# An antibody against a copper ion binding protein

The chemical problem at this site was to cover an exposed helix in which nonpolar side chains lay beside glutamates, with a strand alongside. Burying nonpolar surface is generally favorable, whereas stripping water from a charge carries a cost. The target was a copper ion binding protein from Actinomycetota, and the binder an antibody Fv. All structures and binding effects described here were computed, not measured.

Target: MSQTTYTVTGMTCQHCVLSVTEEVGAIEGVTGVQVDLPTGAVTVTSDREVSADQVRAAVEEAGYQLAS

Starting antibody: VH: EVQLVQSGAEVKKPGSSVKVSCKASGYNFILGRLSWVRQAPGQGLEWMGVIFPLFDLTNYAQKFQGRVTITADESTSTAYMELSSLRSEDTAVYYCARLLGGRSGIFGYWGQGTLVTVSS VL: NFMLTQPHSVSESPGKTVTISCTRSSGSITDNKVQWYQQRPGSAPTTVIYEDSKRPSGVPDRFSGSIDSSSNSASLTISGLKTEDEADYYCQSEDFDKLLYVFGGGTKLTVL

Folding the sequences together gives this model.
Amino acid sequence: MSQTTYTVTGMTCQHCVLSVTEEVGAIEGVTGVQVDLPTGAVTVTSDREVSADQVRAAVEEAGYQLAS
Amino acid sequence: EVQLVQSGAEVKKPGSSVKVSCKASGYNFILGRLSWVRQAPGQGLEWMGVIFPLFDLTNYAQKFQGRVTITADESTSTAYMELSSLRSEDTAVYYCARLLGGRSGIFGYWGQGTLVTVSS
Amino acid sequence: NFMLTQPHSVSESPGKTVTISCTRSSGSITDNKVQWYQQRPGSAPTTVIYEDSKRPSGVPDRFSGSIDSSSNSASLTISGLKTEDEADYYCQSEDFDKLLYVFGGGTKLTVL
Repeated sequence: MSQTTYTVTGMTCQHCVLSVTEEVGAIEGVTGVQVDLPTGAVTVTSDREVSADQVRAAVEEAGYQLAS
Repeated sequence: EVQLVQSGAEVKKPGSSVKVSCKASGYNFILGRLSWVRQAPGQGLEWMGVIFPLFDLTNYAQKFQGRVTITADESTSTAYMELSSLRSEDTAVYYCARLLGGRSGIFGYWGQGTLVTVSS
Repeated sequence: NFMLTQPHSVSESPGKTVTISCTRSSGSITDNKVQWYQQRPGSAPTTVIYEDSKRPSGVPDRFSGSIDSSSNSASLTISGLKTEDEADYYCQSEDFDKLLYVFGGGTKLTVL
């Protein structure tokens, strides 16, 4: 079980949270997604290793960008 | 693997209600949208409504507003669609579907369908 | 709220090309993505095109999708038609801000 926080830019509305949660939550092994809209923080909880590249792809599919 | 397994066929009388279940597995049920779509015999697909379980967020097609209720039981990973005040026109196959793609709204995985027949 | 209008039926011979249109009644076709589903009798729909023009794994490259903003429409094109392509086809789009989803009326493809 691991937990990693990423910074996502471009999220300006509550519906952005739905999109990011769904796309990141679809990554195999992800068990939790918590989005803090004011800061752009996205915390990913998983039961296996999830790479930053997988998270970046999901965030970009949702329509946003991974800052780091 | 993602699976959506629905409850069995039902025969109902006009004026009654039906509640169809959809048990999800192979993904985290609360982290994605699940929708209900029906198809009357010989007719097209008709969207009924959607739920996002994590946020307890629902929306329904205008046609069904007031007659449909979509719910989710997180502990059993099961969604439900209840349609009240049934009429013969409600005879259809009812599908649940998992949505993907965030803002794209892709109906990526479908249940096997549940036939509901409304007859006197 | 909006509608997606498709022709009721199309037909064409094996080996030829068919195009199925999907016209959006209000709002821009480009504001939300369009999906295309194939449905054979007795089965749930399956995705053949997503996000306007992308193909899921396993869908042949003879299936293609496109958008025409000037006519406010999407198109599914199937080239090299095979008899197994005979099915009903549905376009679908959304208004994500309203959590509203719409299917087209469906098109029956007959391969003669």

Numbering runs sequentially along each chain, not by an antibody scheme. Each design was made from, and compared with, the best so far, called the template.

## The helix and its neighboring strand

The first design combined heavy-chain p.Leu31Ile/p.Gly102Glu with light-chain p.Glu51Asp. Leu31 had rested against target Gly25 and Gly32, the Gly102 backbone had hydrogen-bonded to target Glu22 and Glu23, and Glu51 had lain near target Glu61. Predicted affinity was far lower than the template's, and no reliable pose emerged. An added carboxylate beside the target's glutamates may have been repelled, though that edit was not isolated.

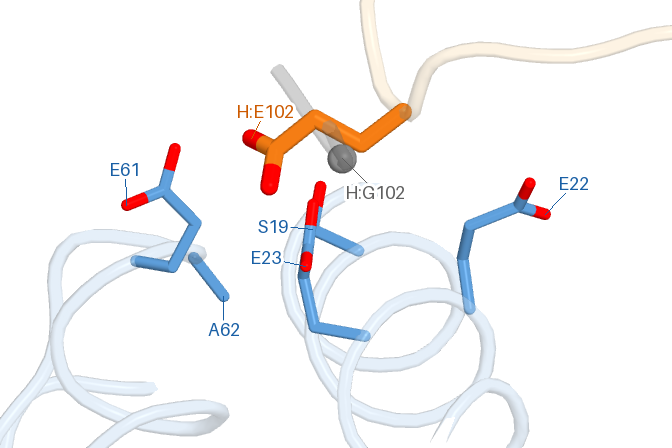
Heavy-chain p.Gly102Glu is shown with the old residue gray, the new one orange, and target residues, including Glu22 and Glu23, blue. Throughout, dashed lines are the polar contacts of just the one model drawn; a bond that most other predictions lack is treated as absent in the text.

Heavy-chain p.Leu54Tyr replaced a CDR-H2 leucine that had only grazed target Thr21. The computed call was better, and this became the template. Tyr54 lay against Thr21 and hydrogen-bonded to the backbone of target Val33, while heavy-chain Leu31 gained contact with target Val30 and Thr31. The longer, hydroxyl-tipped side chain probably helped by bridging helix and strand.

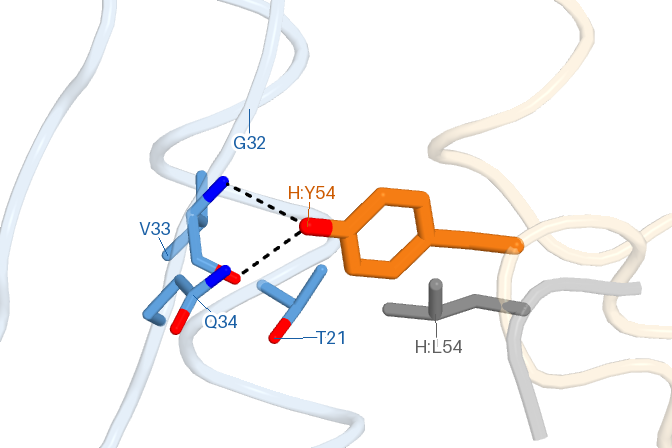
Heavy-chain p.Leu54Tyr is shown with target Thr21, Gly32, Val33 and Gln34.

Heavy-chain p.Leu31Lys changed the CDR-H1 leucine now nestled against target Gly25, Val30 and Thr31. The variant was predicted to engage the target far less strongly than the template did. It could not be placed reliably; perhaps this patch could not accommodate a charge.

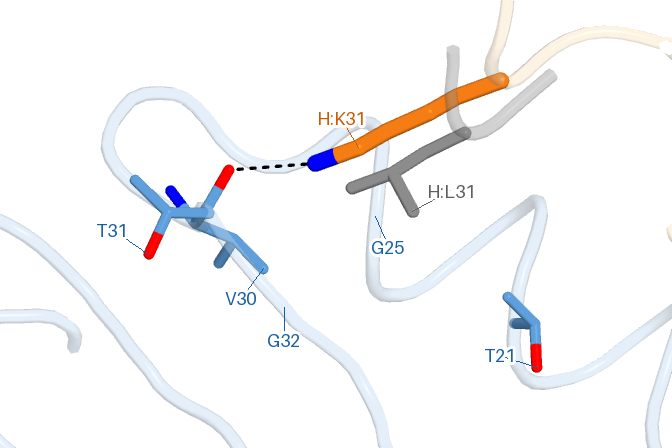
Heavy-chain p.Leu31Lys appears beside target Gly25, Val30 and Thr31.

## Around the acidic patch

In heavy-chain p.Gly32Arg/p.Arg103Ser/p.Phe107Ser, Gly32 had brushed target Glu22, the Arg103 backbone had hydrogen-bonded to target Ser19, and Phe107 had lacked a lasting contact. The predicted binding outcome was a gain, and all three edits entered the template. Arg32 still only brushed Glu22, the Ser103 backbone bonded to target Glu23, and Ser107 found no steady partner. Heavy-chain Tyr54 gained contact with target Gly32, while backbone hydrogen bonds from heavy-chain Gly102 to Glu23 and light-chain Asp97 to target His15 disappeared. Moving positive charge toward Glu22 may have helped, but no single edit could be credited.

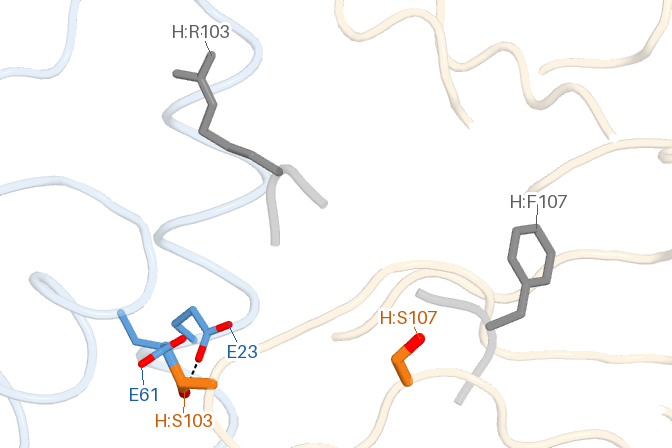
Heavy-chain p.Arg103Ser/p.Phe107Ser is shown with target Glu23 and Glu61, the old binder overlaid on the new pose.

Light-chain p.Glu94Met altered a CDR-L3 residue with no persistent target contact. Predicted affinity was lower than the template's. Methionine made no such contact either, so the contacts left this unexplained.

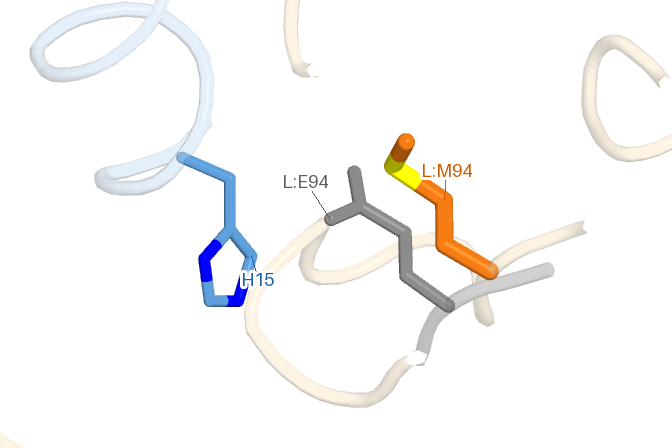
Light-chain p.Glu94Met is shown with target His15.

Heavy-chain p.Arg32Leu/p.Ser103Arg came with light-chain p.Glu51Ile. Arg32 had skimmed target Glu22, Ser103 had bonded to target Glu23, and Glu51 had sat near target Glu61. The computed call was far worse. Leu32 leaned on Glu22, but Arg103 lost the backbone bond and Ile51 scarcely reached Glu61. Heavy-chain Phe52 also left target Thr21, and light-chain Leu99 left target Leu18. These losses apparently outweighed any relief of repulsion at Glu61.

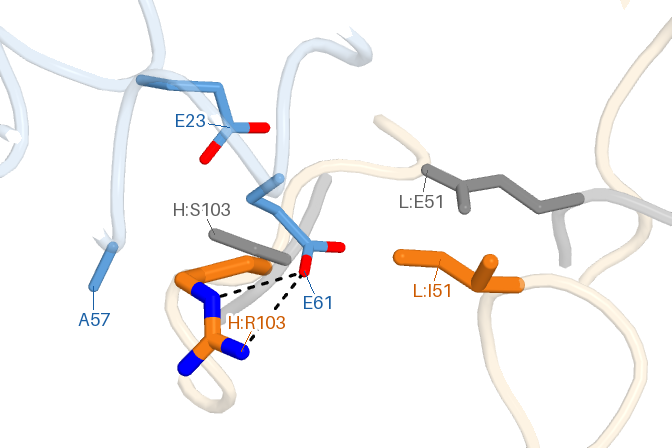
Heavy-chain p.Ser103Arg and light-chain p.Glu51Ile appear with target Glu23, Ala57 and Glu61.

Heavy-chain p.Arg32Tyr changed only the arginine at the edge of target Glu22. The variant was expected to bind less strongly than the template. Yet tyrosine lay against target Glu22 and Ala26 and hydrogen-bonded to the Gly25 and Ala26 backbones. Arginine's attraction to the acidic surface, which needs no close contact, was probably worth more.

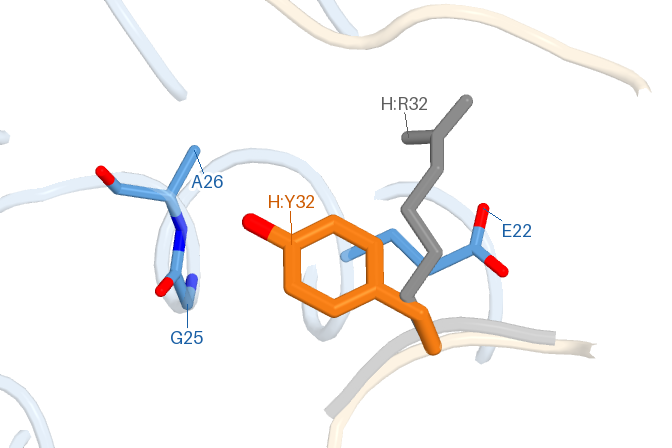
Heavy-chain p.Arg32Tyr is shown with target Glu22, Gly25 and Ala26.

Heavy-chain p.Arg32Asn replaced the same arginine near target Glu22 with a small amide. The predicted outcome against the template was a loss. Asparagine touched Glu22 just as lightly, again suggesting that charge mattered.

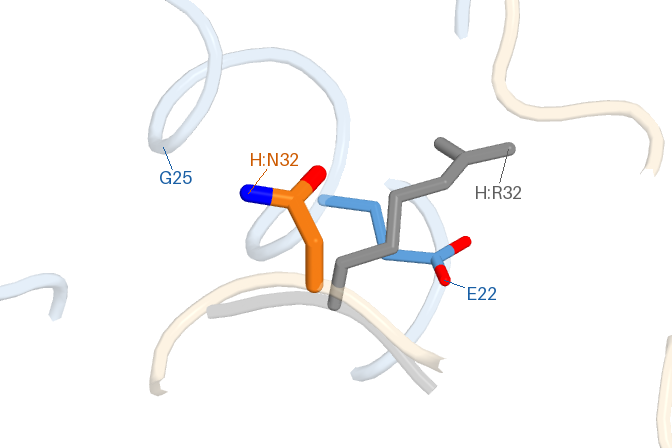
Heavy-chain p.Arg32Asn is shown with target Glu22 and Gly25.

## The CDR-H2 aromatics and their surroundings

In heavy-chain p.Leu31His/p.Phe52Leu/p.Tyr54Thr, Leu31 had covered target Gly25, Val30 and Thr31; Phe52 had covered target Leu18, Thr21 and Glu22; and Tyr54 had linked helix and strand. Predicted affinity fell far below the template's, with no dependable pose. Shrinking two aromatics while making position 31 more polar plausibly removed too much nonpolar contact.

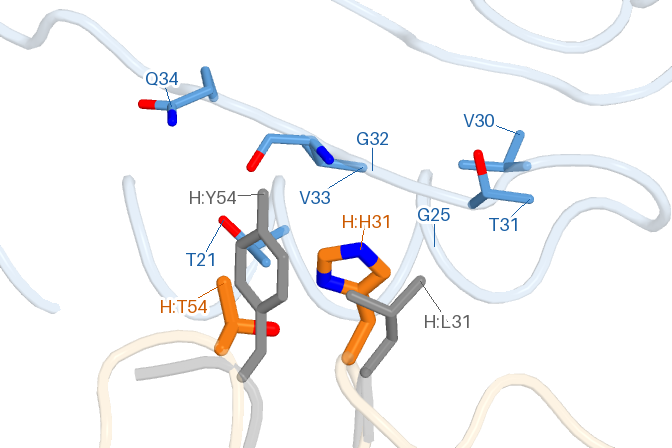
Heavy-chain p.Leu31His/p.Tyr54Thr appears with target Thr21, Gly25 and Val30 through Gln34.

Heavy-chain p.Arg32Lys/p.Phe55Trp accompanied light-chain p.Phe96Gln. Arg32 had grazed target Glu22, Phe55 had covered target Val17, Leu18 and Thr21, and Phe96 had rested on target His15. The computed call was far worse. Lys32 hydrogen-bonded to the Glu22 backbone, Trp55 kept Val17 and Leu18 while hydrogen-bonding to Thr21, and Gln96 retained only its backbone bond to His15. With the positive charge preserved, lost packing at His15 or Thr21 was a possible cause.

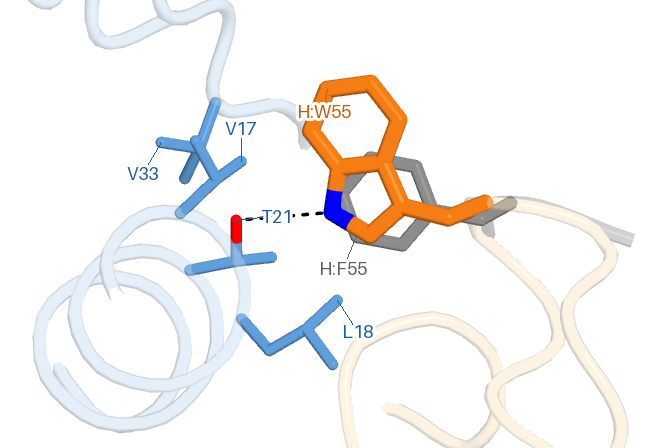
Heavy-chain p.Phe55Trp is shown with target Val17, Leu18, Thr21 and Val33.

Heavy-chain p.Tyr54Gly/p.Gly102Ala was paired with light-chain p.Phe96Tyr. Tyr54 had spanned target Thr21, Gly32 and Val33, Gly102 had skirted target Glu23 and Glu61, and Phe96 had met target His15. The variant was predicted to engage far less strongly than the template. Its pose was uncertain, so losing the position 54 ring remained only one candidate explanation.

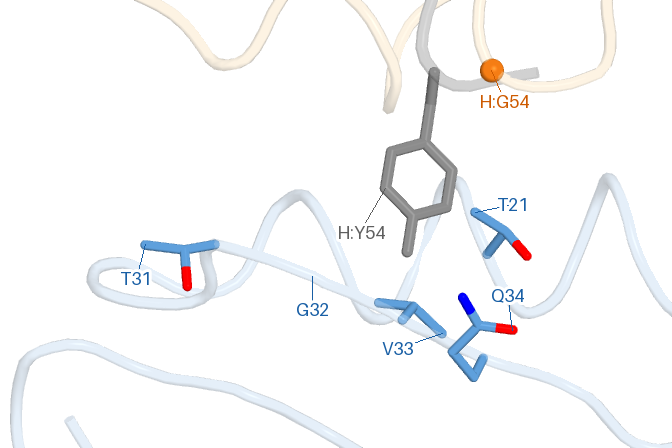
Heavy-chain p.Tyr54Gly is shown with target Thr21, Gly32 and Val33.

Heavy-chain p.Arg33Tyr/p.Tyr54Phe came with light-chain p.Glu94Thr. Arg33 had held target Glu22 through packing, a backbone hydrogen bond and a salt bridge; Tyr54 had bonded to target Val33; Glu94 had lacked a steady target partner. The predicted outcome was a large loss, without a trustworthy pose. The replacements could supply neither the salt bridge nor the position 54 hydroxyl, and either absence might have mattered.

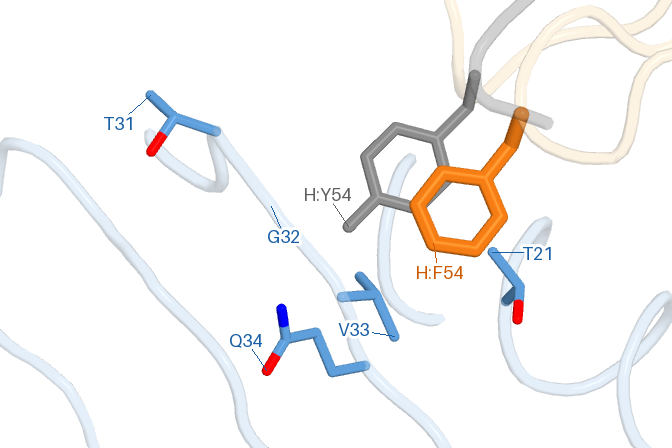
Heavy-chain p.Tyr54Phe appears beside target Thr21, Gly32 and Val33.

Heavy-chain p.Leu31Val/p.Arg33Ile/p.Ser103Arg changed the residues meeting the target's Gly25, Val30 and Thr31 patch, Glu22 and Glu23, respectively. Modelled affinity was far lower than the template's. Val31 reached only Gly25, Ile33 kept only its backbone bond, and Arg103 lost the bond to Glu23. Heavy-chain Tyr54 and Phe55 also shed contacts. Heavy-chain Arg32 took over the salt bridge to Glu22, apparently without offsetting the looser fit.

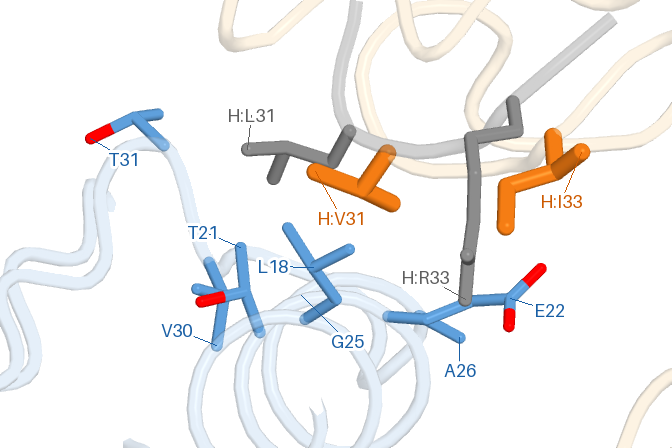
Heavy-chain p.Leu31Val/p.Arg33Ile is shown with target Glu22, Gly25, Val30 and Thr31.

Heavy-chain p.Ile30Lys/p.Tyr54Ala was combined with light-chain p.Asn32His. Ile30 had brushed target Thr31, Tyr54 had bridged target Thr21 and Val33, and Asn32 had made no lasting contact. The computed call was worse. Lys30 and His32 behaved like their predecessors, but Ala54 no longer held the target, and heavy-chain Leu31 lost target Val30. The missing tyrosine was the likeliest cause.

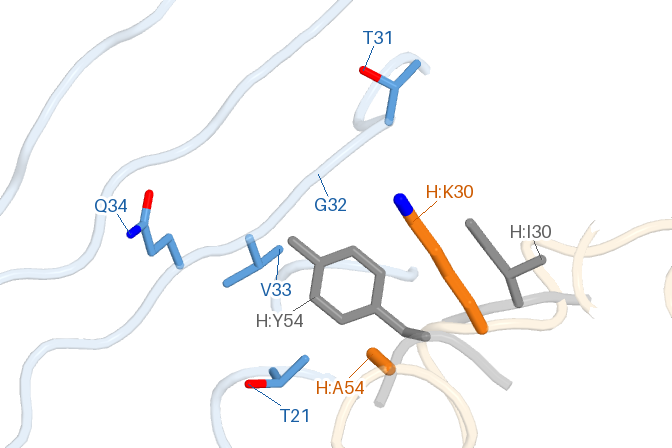
Heavy-chain p.Ile30Lys/p.Tyr54Ala appears with target Thr21, Thr31 and Val33.

Heavy-chain p.Phe55Ser changed the residue lying across target Val17, Leu18 and Thr21. The variant was expected to engage far less strongly than the template, and no reliable pose was found. A small polar side chain presumably could not cover this hydrophobic face of the helix.

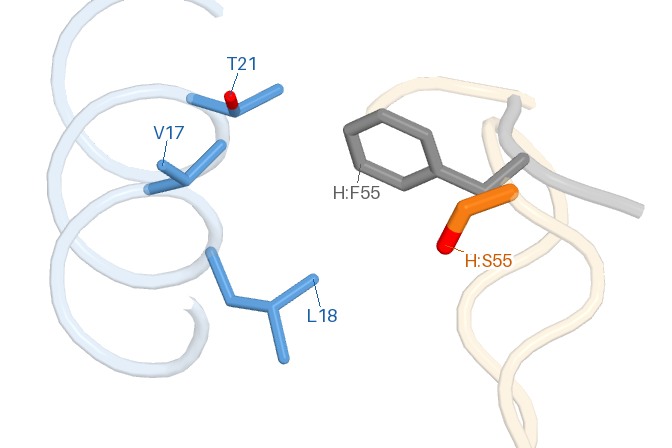
Heavy-chain p.Phe55Ser is shown with target Val17, Leu18 and Thr21.

Heavy-chain p.Tyr54Thr, now alone, replaced the ring contacting target Thr21, Gly32 and Val33. The predicted outcome against the template was a loss. Threonine merely grazed Thr21, while heavy-chain Leu31 traded target Val30 for Gly32 and Val33. Despite its hydroxyl, threonine seemed too short to bond to the strand.

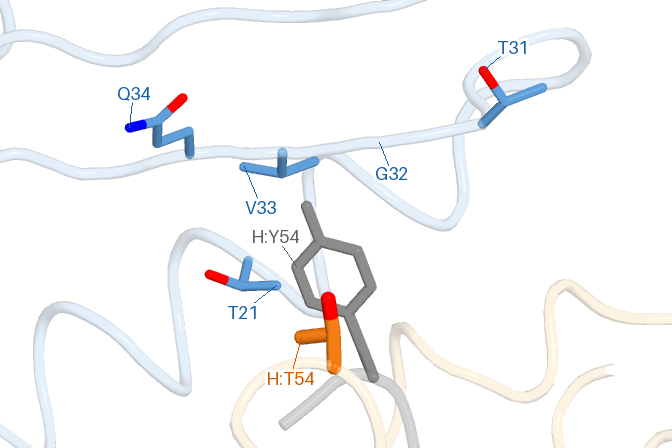
Heavy-chain p.Tyr54Thr is shown with target Thr21, Gly32 and Val33.

## The light-chain rim

In light-chain p.Asn32His/p.Lys54Arg/p.Lys98Pro, only Lys54, in CDR-L2, had made a steady contact, a salt bridge to target Glu61. Predicted affinity was higher than the template's, and the edits were kept. Arg54 preserved the bridge, while His32 and Pro98 had no steady target partners. Heavy-chain Arg32 settled against target Glu22, and light-chain Leu99 left target Leu18. Arginine may have paired better with the carboxylate, or proline stiffened CDR-L3, but the contacts did not decide the matter.

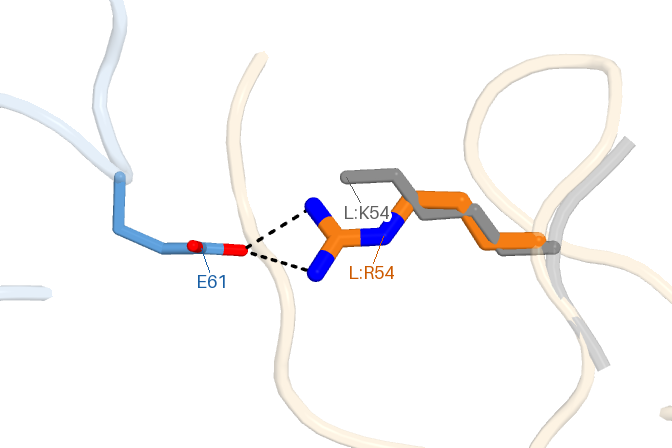
Light-chain p.Lys54Arg is shown with target Glu61.

## The whole interface

That design was the best overall, predicted to bind far better than the start. It carried heavy-chain p.Gly32Arg/p.Leu54Tyr/p.Arg103Ser/p.Phe107Ser and light-chain p.Asn32His/p.Lys54Arg/p.Lys98Pro, and its interface was modelled with confidence.

Final antibody: VH: EVQLVQSGAEVKKPGSSVKVSCKASGYNFILRRLSWVRQAPGQGLEWMGVIFPYFDLTNYAQKFQGRVTITADESTSTAYMELSSLRSEDTAVYYCARLLGGSSGISGYWGQGTLVTVSS VL: NFMLTQPHSVSESPGKTVTISCTRSSGSITDHKVQWYQQRPGSAPTTVIYEDSRRPSGVPDRFSGSIDSSSNSASLTISGLKTEDEADYYCQSEDFDPLLYVFGGGTKLTVL

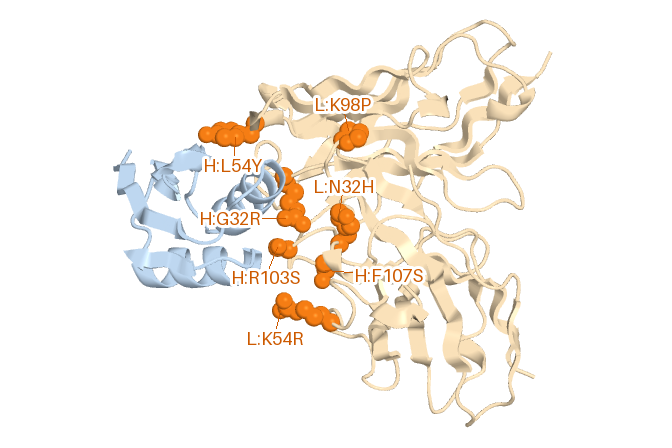
The final complex is shown with the target pale blue, the binder pale orange, and side chains differing from the start as orange spheres.

The predictions favored a largely nonpolar heavy-chain core: Phe52 and Phe55 over the target helix around Leu18 and Thr21, Leu31 against target Gly25, Val30 and Thr31, and Tyr54 reaching the target's Val33 backbone. Beside it, they favored positive charge, with heavy-chain Arg32 and Arg33 both forming salt bridges to target Glu22, and light-chain Arg54 to target Glu61. Light-chain Phe96 covered target His15. Single edits supported the choices at heavy-chain positions 31, 32, 54 and 55; the others rested on contacts and combined edits.

The predictions disfavored lysine at heavy-chain 31, neutral replacements at heavy-chain 32, small side chains at heavy-chain 54 or 55 and, for unclear reasons, methionine at light-chain 94. Above all, they favored keeping the rings and the complementary charges, even when a replacement offered new hydrogen bonds.